A minibinder against an archaeal YbaK domain protein, one substitution at a time

The surface this binder covers is a patchwork of loops, short stretches of strand and the ends of helices, with exposed backbone lying beside mostly nonpolar side chains. It belongs to an archaeal YbaK/aminoacyl-tRNA synthetase-associated domain-containing protein, and the binder is a helical miniprotein of 63 residues. All the structures and binding outcomes here are computed, and none has been measured.

The target sequence is: MGLEEVIESLGGEMINVGKPVKTVAQAVKATGVSPRQIIKSLVLISEKGPILAIVDGESKVSLEKIKQHFGEVRLATPEEVKEITGFEVGGVPPVGINIKTIVDPKVLENEFVIGGGGRIDKLCKLSPKKIVEYQKAEIIEIRE

The starting binder sequence is: MEKVIELFENSKYKETEKELAKMSEEERQALIDYLEKEGLILQAPYLIQFIKNFTERLKKANQ

Computed backbone of the complex, before any changes:
Amino acid sequence: MGLEEVIESLGGEMINVGKPVKTVAQAVKATGVSPRQIIKSLVLISEKGPILAIVDGESKVSLEKIKQHFGEVRLATPEEVKEITGFEVGGVPPVGINIKTIVDPKVLENEFVIGGGGRIDKLCKLSPKKIVEYQKAEIIEIRE
Amino acid sequence: MEKVIELFENSKYKETEKELAKMSEEERQALIDYLEKEGLILQAPYLIQFIKNFTERLKKANQ
Repeated sequence: MGLEEVIESLGGEMINVGKPVKTVAQAVKATGVSPRQIIKSLVLISEKGPILAIVDGESKVSLEKIKQHFGEVRLATPEEVKEITGFEVGGVPPVGINIKTIVDPKVLENEFVIGGGGRIDKLCKLSPKKIVEYQKAEIIEIRE
Repeated sequence: MEKVIELFENSKYKETEKELAKMSEEERQALIDYLEKEGLILQAPYLIQFIKNFTERLKKANQ
């Protein structure tokens, strides 16, 4: 099942922006949502394997907090992101990647969120509860 | 500094490295500091680490 079909099966929507979305402000402009509803999906490498870490776009991820749960961890290189996920940096979606997934609780304060849509010029709109359910995500405070 | 960000965001990693090579170590650190201070660029964590990795490779190549 392709990414768009996964997103739609979860009650979500793929949004074709038609140009690269590089910033929280650009995502807000394209979708009309609050900045706190923009999320980012970061690929990390840990001693126990790769991790998909999901935080709101206004927060920074804390590698120190993640180390407390998973041991030594680093951000994946762009080449590793492509190899692990099949997506480029800037397009990584919050669902559809079969790796350990962790979500910061602030993400769940929203009825829906806007994340990467598989390409730098696409976004997805999804319920964060559906993201957690589909990815079998662990909810962990990982923002600074 | 904007050129590096634009190239990286468009997945032009070899071109990004060429631009980083033109910068001094102080200029690369200033770009890192800018990216850490600006929380609005979605790919900033990846670019920060990319610059750090490039700087380490450059130091090893000069040994």

In the starting complex, the binder's loop between its third and fourth helices runs along a target loop, making backbone-to-backbone hydrogen bonds from binder Leu40 to target Val24 and from binder Leu42 to target Lys22. On the binder's fourth helix, Gln43 lies against the target's Val89 and Gly90, and Tyr46 sits among the target's Leu42, Leu75, Val81 and Val89. The binder's Phe8, Tyr13 and Phe50 gather around target Pro78. Binder Glu9 forms a salt bridge with target Lys22, and binder Glu36 hydrogen-bonds to target Lys60 through backbone. Each variant is made from the running best, initially this design, and compared with it.

The Gln43Met variant of the binder is predicted to keep its affinity. At the start of the fourth helix, methionine rests on the target's Val89 and Gly90 just as glutamine does. Both side chains are flexible and unbranched near the backbone, and the glutamine amide seems to add little. The starting design remains the running best.

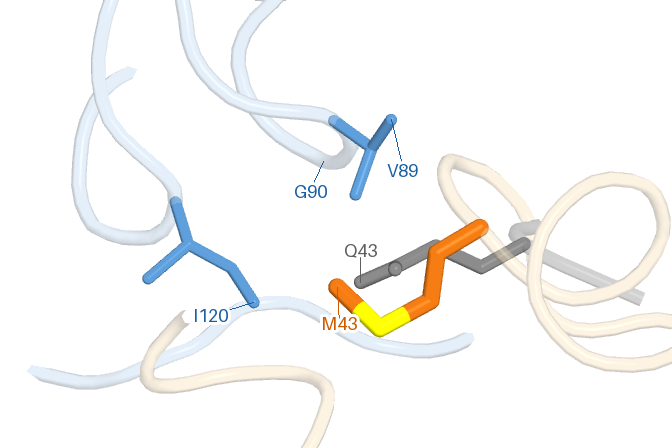
Gln43Met near the target's Val89, Gly90 and Ile120, with the old side chain in gray, the new one in orange and the target's residues in blue. In every panel, a dashed line is a polar contact in that particular model; the text follows the consensus of the predictions, so the two can differ.

With Phe8Tyr in place, the binder is expected to bind the target less well, and the substitution is dropped. Phenylalanine in the first helix lies against target Pro78, a typical pairing of an aromatic ring with proline. The tyrosine variant cannot be placed on the target with confidence, so its contacts are unknown. Perhaps the site has no room or polar partner for the hydroxyl.

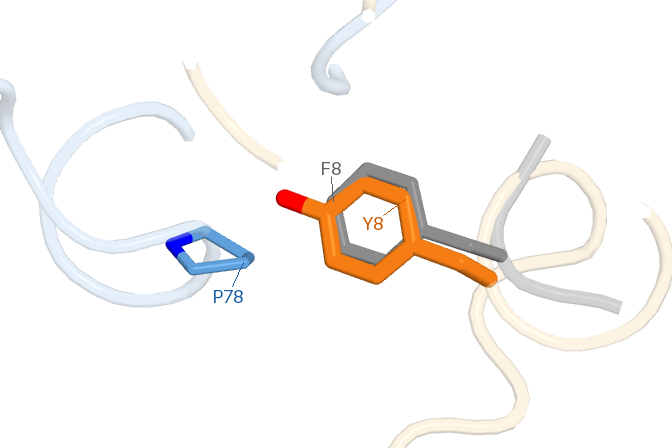
Phe8Tyr beside the target's Pro78.

The model suggests that Glu6Asp leaves affinity where it was. This first-helix glutamate has no consistent contact with the target, whereas the shorter aspartate forms a salt bridge with target Lys22. Exposed ion pairs compete with water and often yield little, which may be the case here. Glu6 stays.

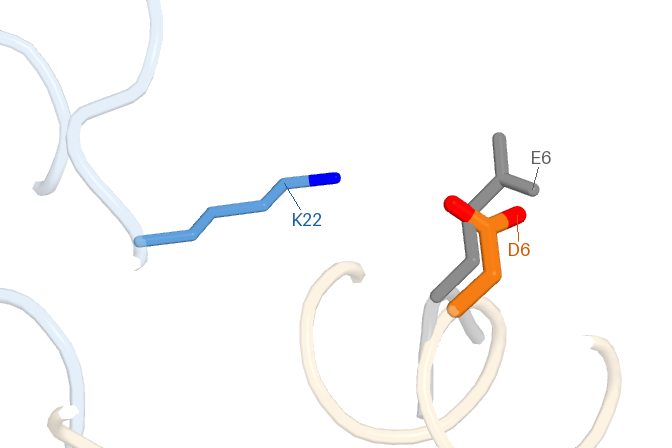
Glu6Asp and the target's Lys22.

The Asn53Asp variant holds on to its predicted affinity. Asparagine, farther along the fourth helix, only grazes target Thr77, and aspartate has no lasting contact at all. The position appears too peripheral for the added charge to matter, and the running best is unchanged.

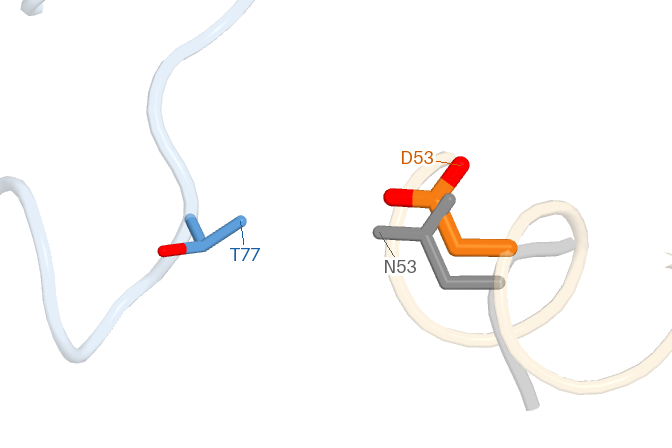
Asn53Asp near the target's Thr77.

With Gln43Phe, the binder is predicted to bind about as well as before. The ring gives up the target's Val89 and Gly90 and leans on target Lys22, while binder Phe8 picks up target Val89 and binder Glu9 reaches target Ile120. The interface seems to absorb the bulk by trading contacts. The substitution is not kept.

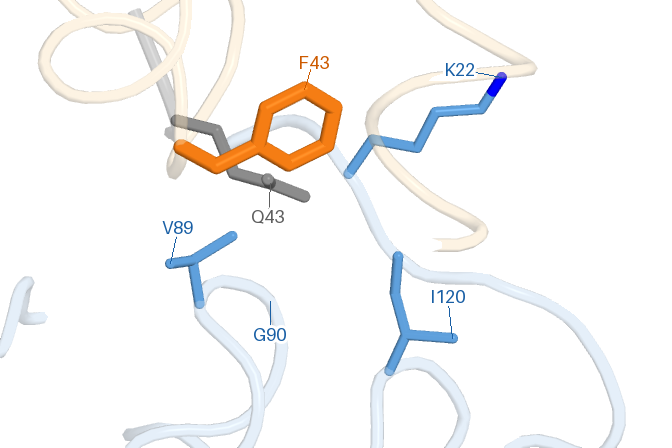
Gln43Phe among the target's Lys22, Val89, Gly90 and Ile120.

Modelling suggests that Leu40Tyr leaves affinity much as it was. This loop residue keeps its backbone hydrogen bond to target Val24, and the tyrosine ring now also lies against that valine. The extra nonpolar contact brings no evident benefit, so the starting design is still the running best.

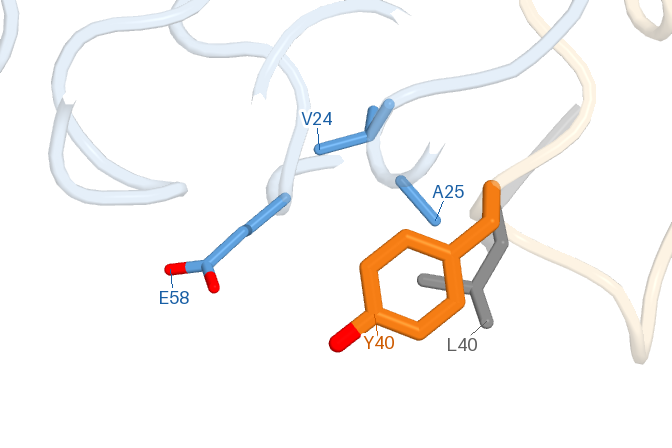
Leu40Tyr with the target's Val24, Ala25 and Glu58.

The Leu40Gly variant is predicted to gain a great deal of affinity. The backbone hydrogen bond to target Val24 persists, and two new contacts appear on the binder's fourth helix, Pro45 with target Leu42 and Gln49 with target Leu75. Glycine can adopt backbone angles that are costly for leucine or tyrosine, so I infer that the loop relaxes and lets the helix settle more closely. This variant becomes the running best.

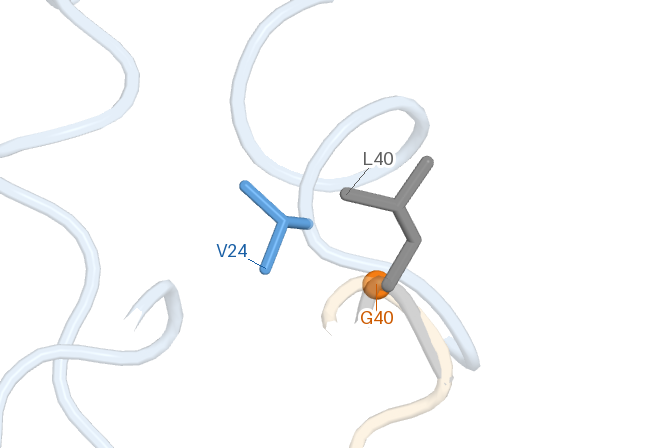
Leu40Gly beside the target's Val24.

With Tyr13Lys in place, predicted binding is far worse. Tyrosine in the second helix lies against target Pro78, and lysine exchanges that contact for a salt bridge with target Glu79. Binder Leu42 gains a contact with target Lys40, but binder Gln49 loses target Leu75. An exposed charge pair is apparently a poor replacement for a ring covering the proline, and Tyr13 stays.

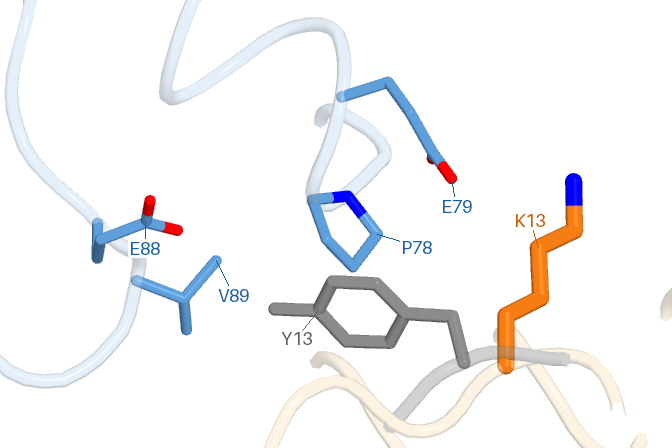
Tyr13Lys with the target's Pro78, Glu79, Glu88 and Val89.

The model suggests that Ile41Arg leaves affinity higher than before. Isoleucine in the binder's loop only brushes the target's Lys22 and Thr23, whereas arginine lies properly against Thr23. Binder Leu42 also gains target Lys40, although the salt bridge from binder Glu9 to target Lys22 disappears. Arginine's reach and flat guanidinium group probably suit the exposed threonine. The running best now carries both Gly40 and Arg41.

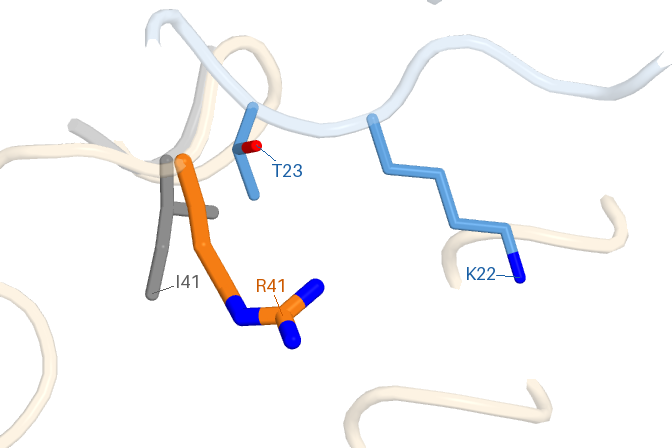
Ile41Arg alongside the target's Lys22 and Thr23.

The Gln43Ile variant is predicted to lose much of its affinity, and is discarded. Isoleucine keeps target Val89 but not Gly90, and the contacts of binder Arg41 with target Thr23 and binder Gln49 with target Leu75 are lost. A restored salt bridge from binder Glu9 to target Lys22 and a hydrogen bond from binder Ser11 to target Glu88 do not compensate. Since methionine and phenylalanine were tolerated earlier, the likely trouble is isoleucine's branching right next to the helix backbone.

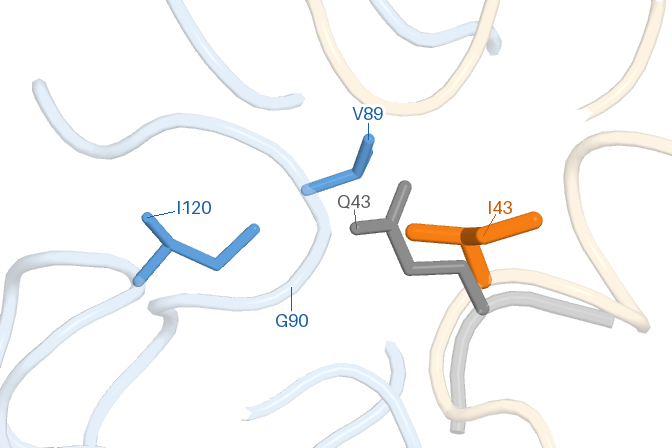
Gln43Ile near the target's Val89, Gly90 and Ile120.

With Gln43Met, now on the Gly40 and Arg41 background, the binder is expected to bind about the same. Methionine retains the target's Val89 and Gly90 and extends to its Lys22 and Ile120, while binder Tyr46 adds a hydrogen bond to the backbone of target Ser41. An unbranched side chain again fits, but the wider contact brings no clear advantage, and Gln43 stays.

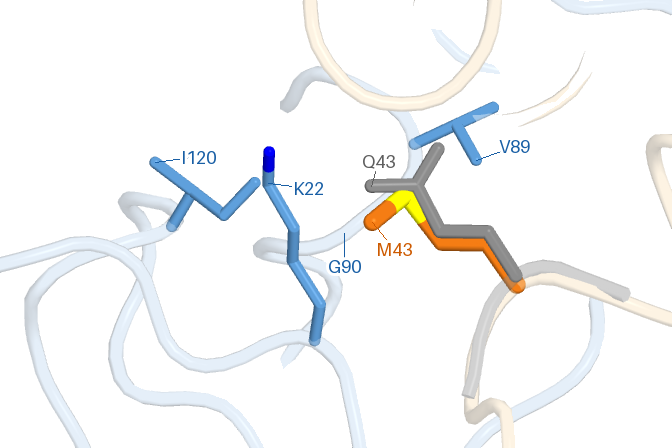
Gln43Met among the target's Lys22, Val89, Gly90 and Ile120.

Modelling suggests that Asn53Asp leaves affinity unchanged on this background as well. The faint contact with target Thr77 vanishes as it did before, so the changes in the loop do not seem to have made this position any more important. The substitution is not carried forward.

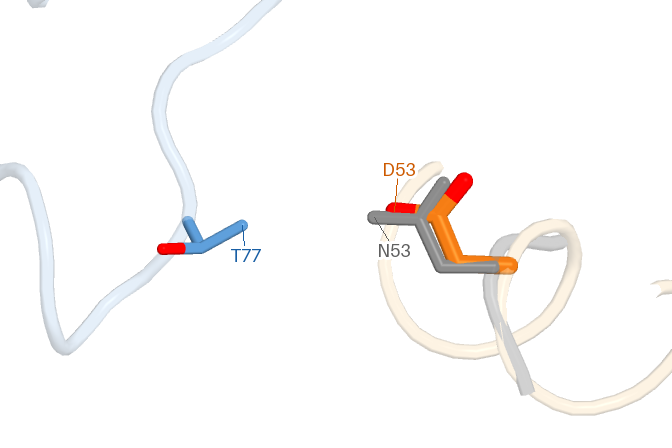
Asn53Asp and the target's Thr77.

The Asn53Thr variant is also computed to keep its affinity. Threonine skims target Thr77 much as asparagine does. Elsewhere, binder Tyr46 hydrogen-bonds to the backbone of target Ser41 and binder Gln49 meets target Arg74, to no evident effect. Small polar residues look interchangeable at this edge, and Asn53 is retained.

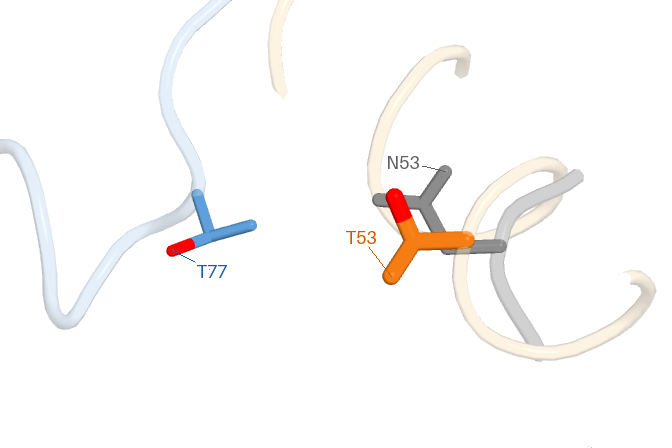
Asn53Thr near the target's Thr77.

With Arg41Lys in place, the binder is predicted to bind less well. Arginine's contact with target Thr23 gives way to a glancing touch on the target's Lys22 and Thr23, much like that of the original isoleucine. Lysine preserves the positive charge, so arginine's advantage probably comes from its length and broad, planar tip. The running best keeps Arg41.

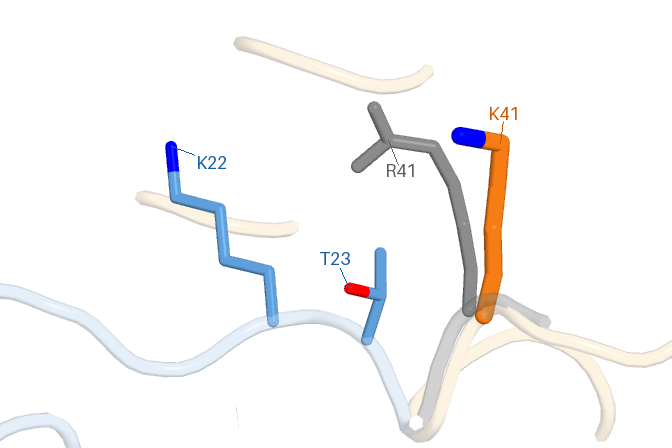
Arg41Lys alongside the target's Lys22 and Thr23.

The model suggests that Glu9Met leaves affinity far lower than before. Either side chain lies against target Lys22 from the first helix, but with methionine, binder Arg41 loses target Thr23 and binder Gln49 loses target Leu75. The local contacts do not explain so large a drop, since the running best already lacks the salt bridge. A negative charge near the lysine may still help at longer range. Glu9 stays.

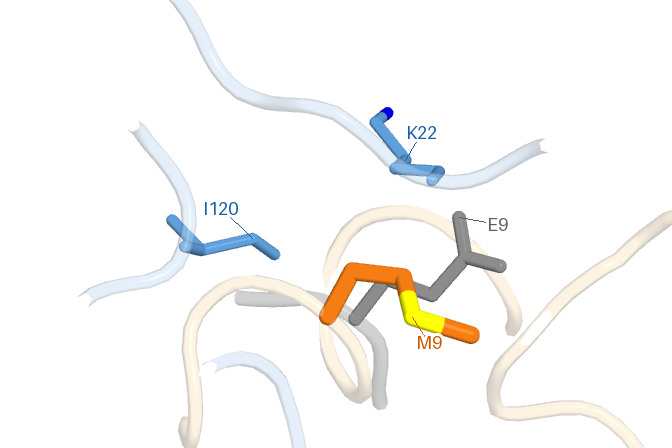
Glu9Met with the target's Lys22 and Ile120.

The Phe8Ala variant loses predicted affinity and is set aside. Alanine is too short to hold phenylalanine's contact with target Pro78. The damage also spreads, with binder Arg41, Leu42 and Gln49 parting from target Thr23, Lys40 and Leu75, respectively. Taken with the tyrosine result, this suggests a site that needs a ring and prefers it wholly nonpolar.

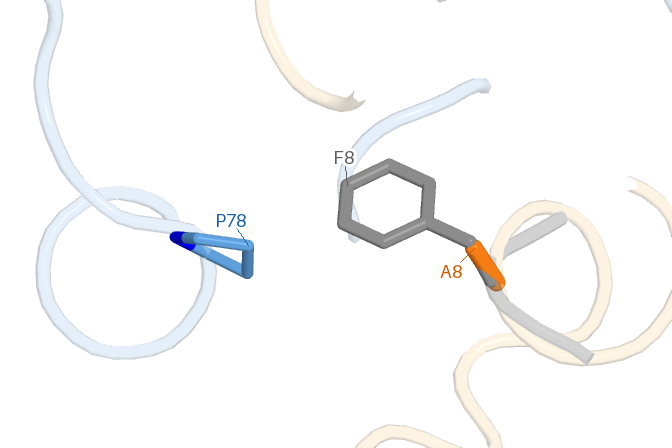
Phe8Ala beside the target's Pro78.

With Tyr46Glu, the binder is expected to bind about as well as the running best. Tyrosine in the fourth helix touches the target's Leu42, Leu75, Val81 and Val89 and hydrogen-bonds to the backbone of target Val43. Glutamate keeps only Val89, while binder Leu42 gains target Val21. I would expect a penalty for putting a charge in so nonpolar a place, and the contacts do not explain its absence. Tyr46 is retained.

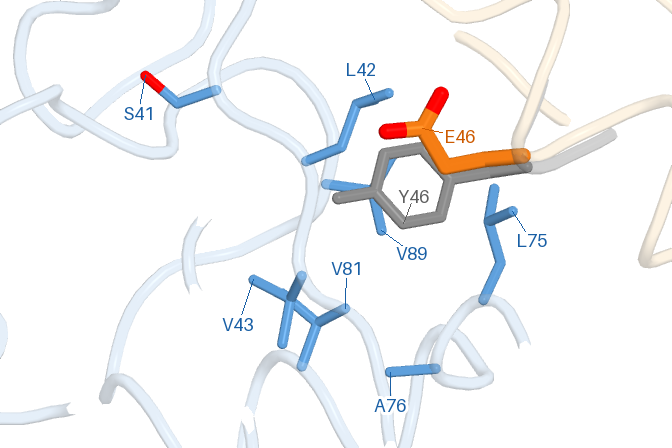
Tyr46Glu with the target's Ser41, Leu42, Val43, Leu75, Ala76, Val81 and Val89.

Modelling suggests that Gly40Leu, which restores the original loop residue, leaves affinity lower than before. The backbone hydrogen bond to target Val24 survives, and binder Leu42 even gains target Val21. With no contact lost, the result fits the idea that glycine helps through the conformation of the loop. Gly40 stays.

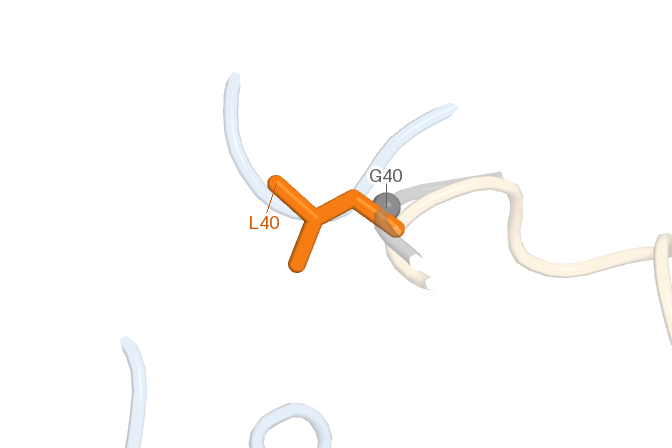
Gly40Leu, with no target residue close enough to be drawn.

The Gln49Met variant is predicted to keep its affinity. From the fourth helix, methionine lies against target Leu75 as glutamine does. A side chain of about this length seems sufficient, whether its end is polar or not, and the running best is unchanged.

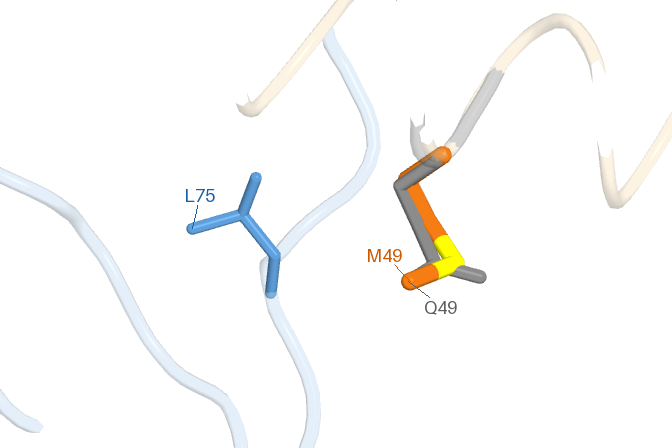
Gln49Met against the target's Leu75.

The best design overall is the starting binder with Leu40Gly and Ile41Arg. Its predicted binding is far better than that of the start, and its interface is modelled with confidence.

The final sequence is: MEKVIELFENSKYKETEKELAKMSEEERQALIDYLEKEGGRLQAPYLIQFIKNFTERLKKANQ

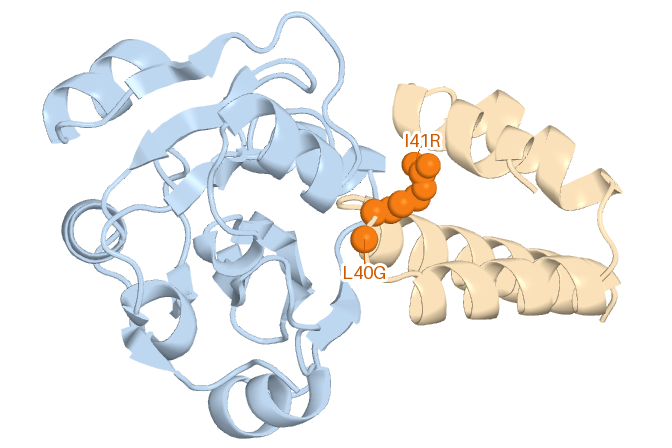
The whole final complex, with the target in pale blue, the binder in pale orange and the side chains that differ from the start as orange spheres.

The predictions favor a binder whose loop pairs backbone to backbone with the target's Lys22 and Val24. That loop does best with glycine at binder position 40 and arginine at 41, lying on target Thr23; leucine or tyrosine at 40 and isoleucine or lysine at 41 offer less. Around target Pro78, they favor aromatic rings, with phenylalanine at binder position 8 and tyrosine at 13, and they favor keeping glutamate at 9, near target Lys22. Binder Glu36, Leu42 and Phe50 also contact the target but were never varied.

The fourth helix is more forgiving in these models. Binder position 43 accepts glutamine, methionine or phenylalanine, 49 accepts glutamine or methionine against target Leu75, and 53 is indifferent among the small polar residues tried. Tyr46 fills a nonpolar patch, yet its tolerance of glutamate leaves its importance uncertain. The things to avoid are isoleucine at 43, methionine at 9, tyrosine or alanine at 8, and trading the ring at 13 for a charge. An added salt bridge or a broader contact is not in itself a sign of better predicted binding on this surface.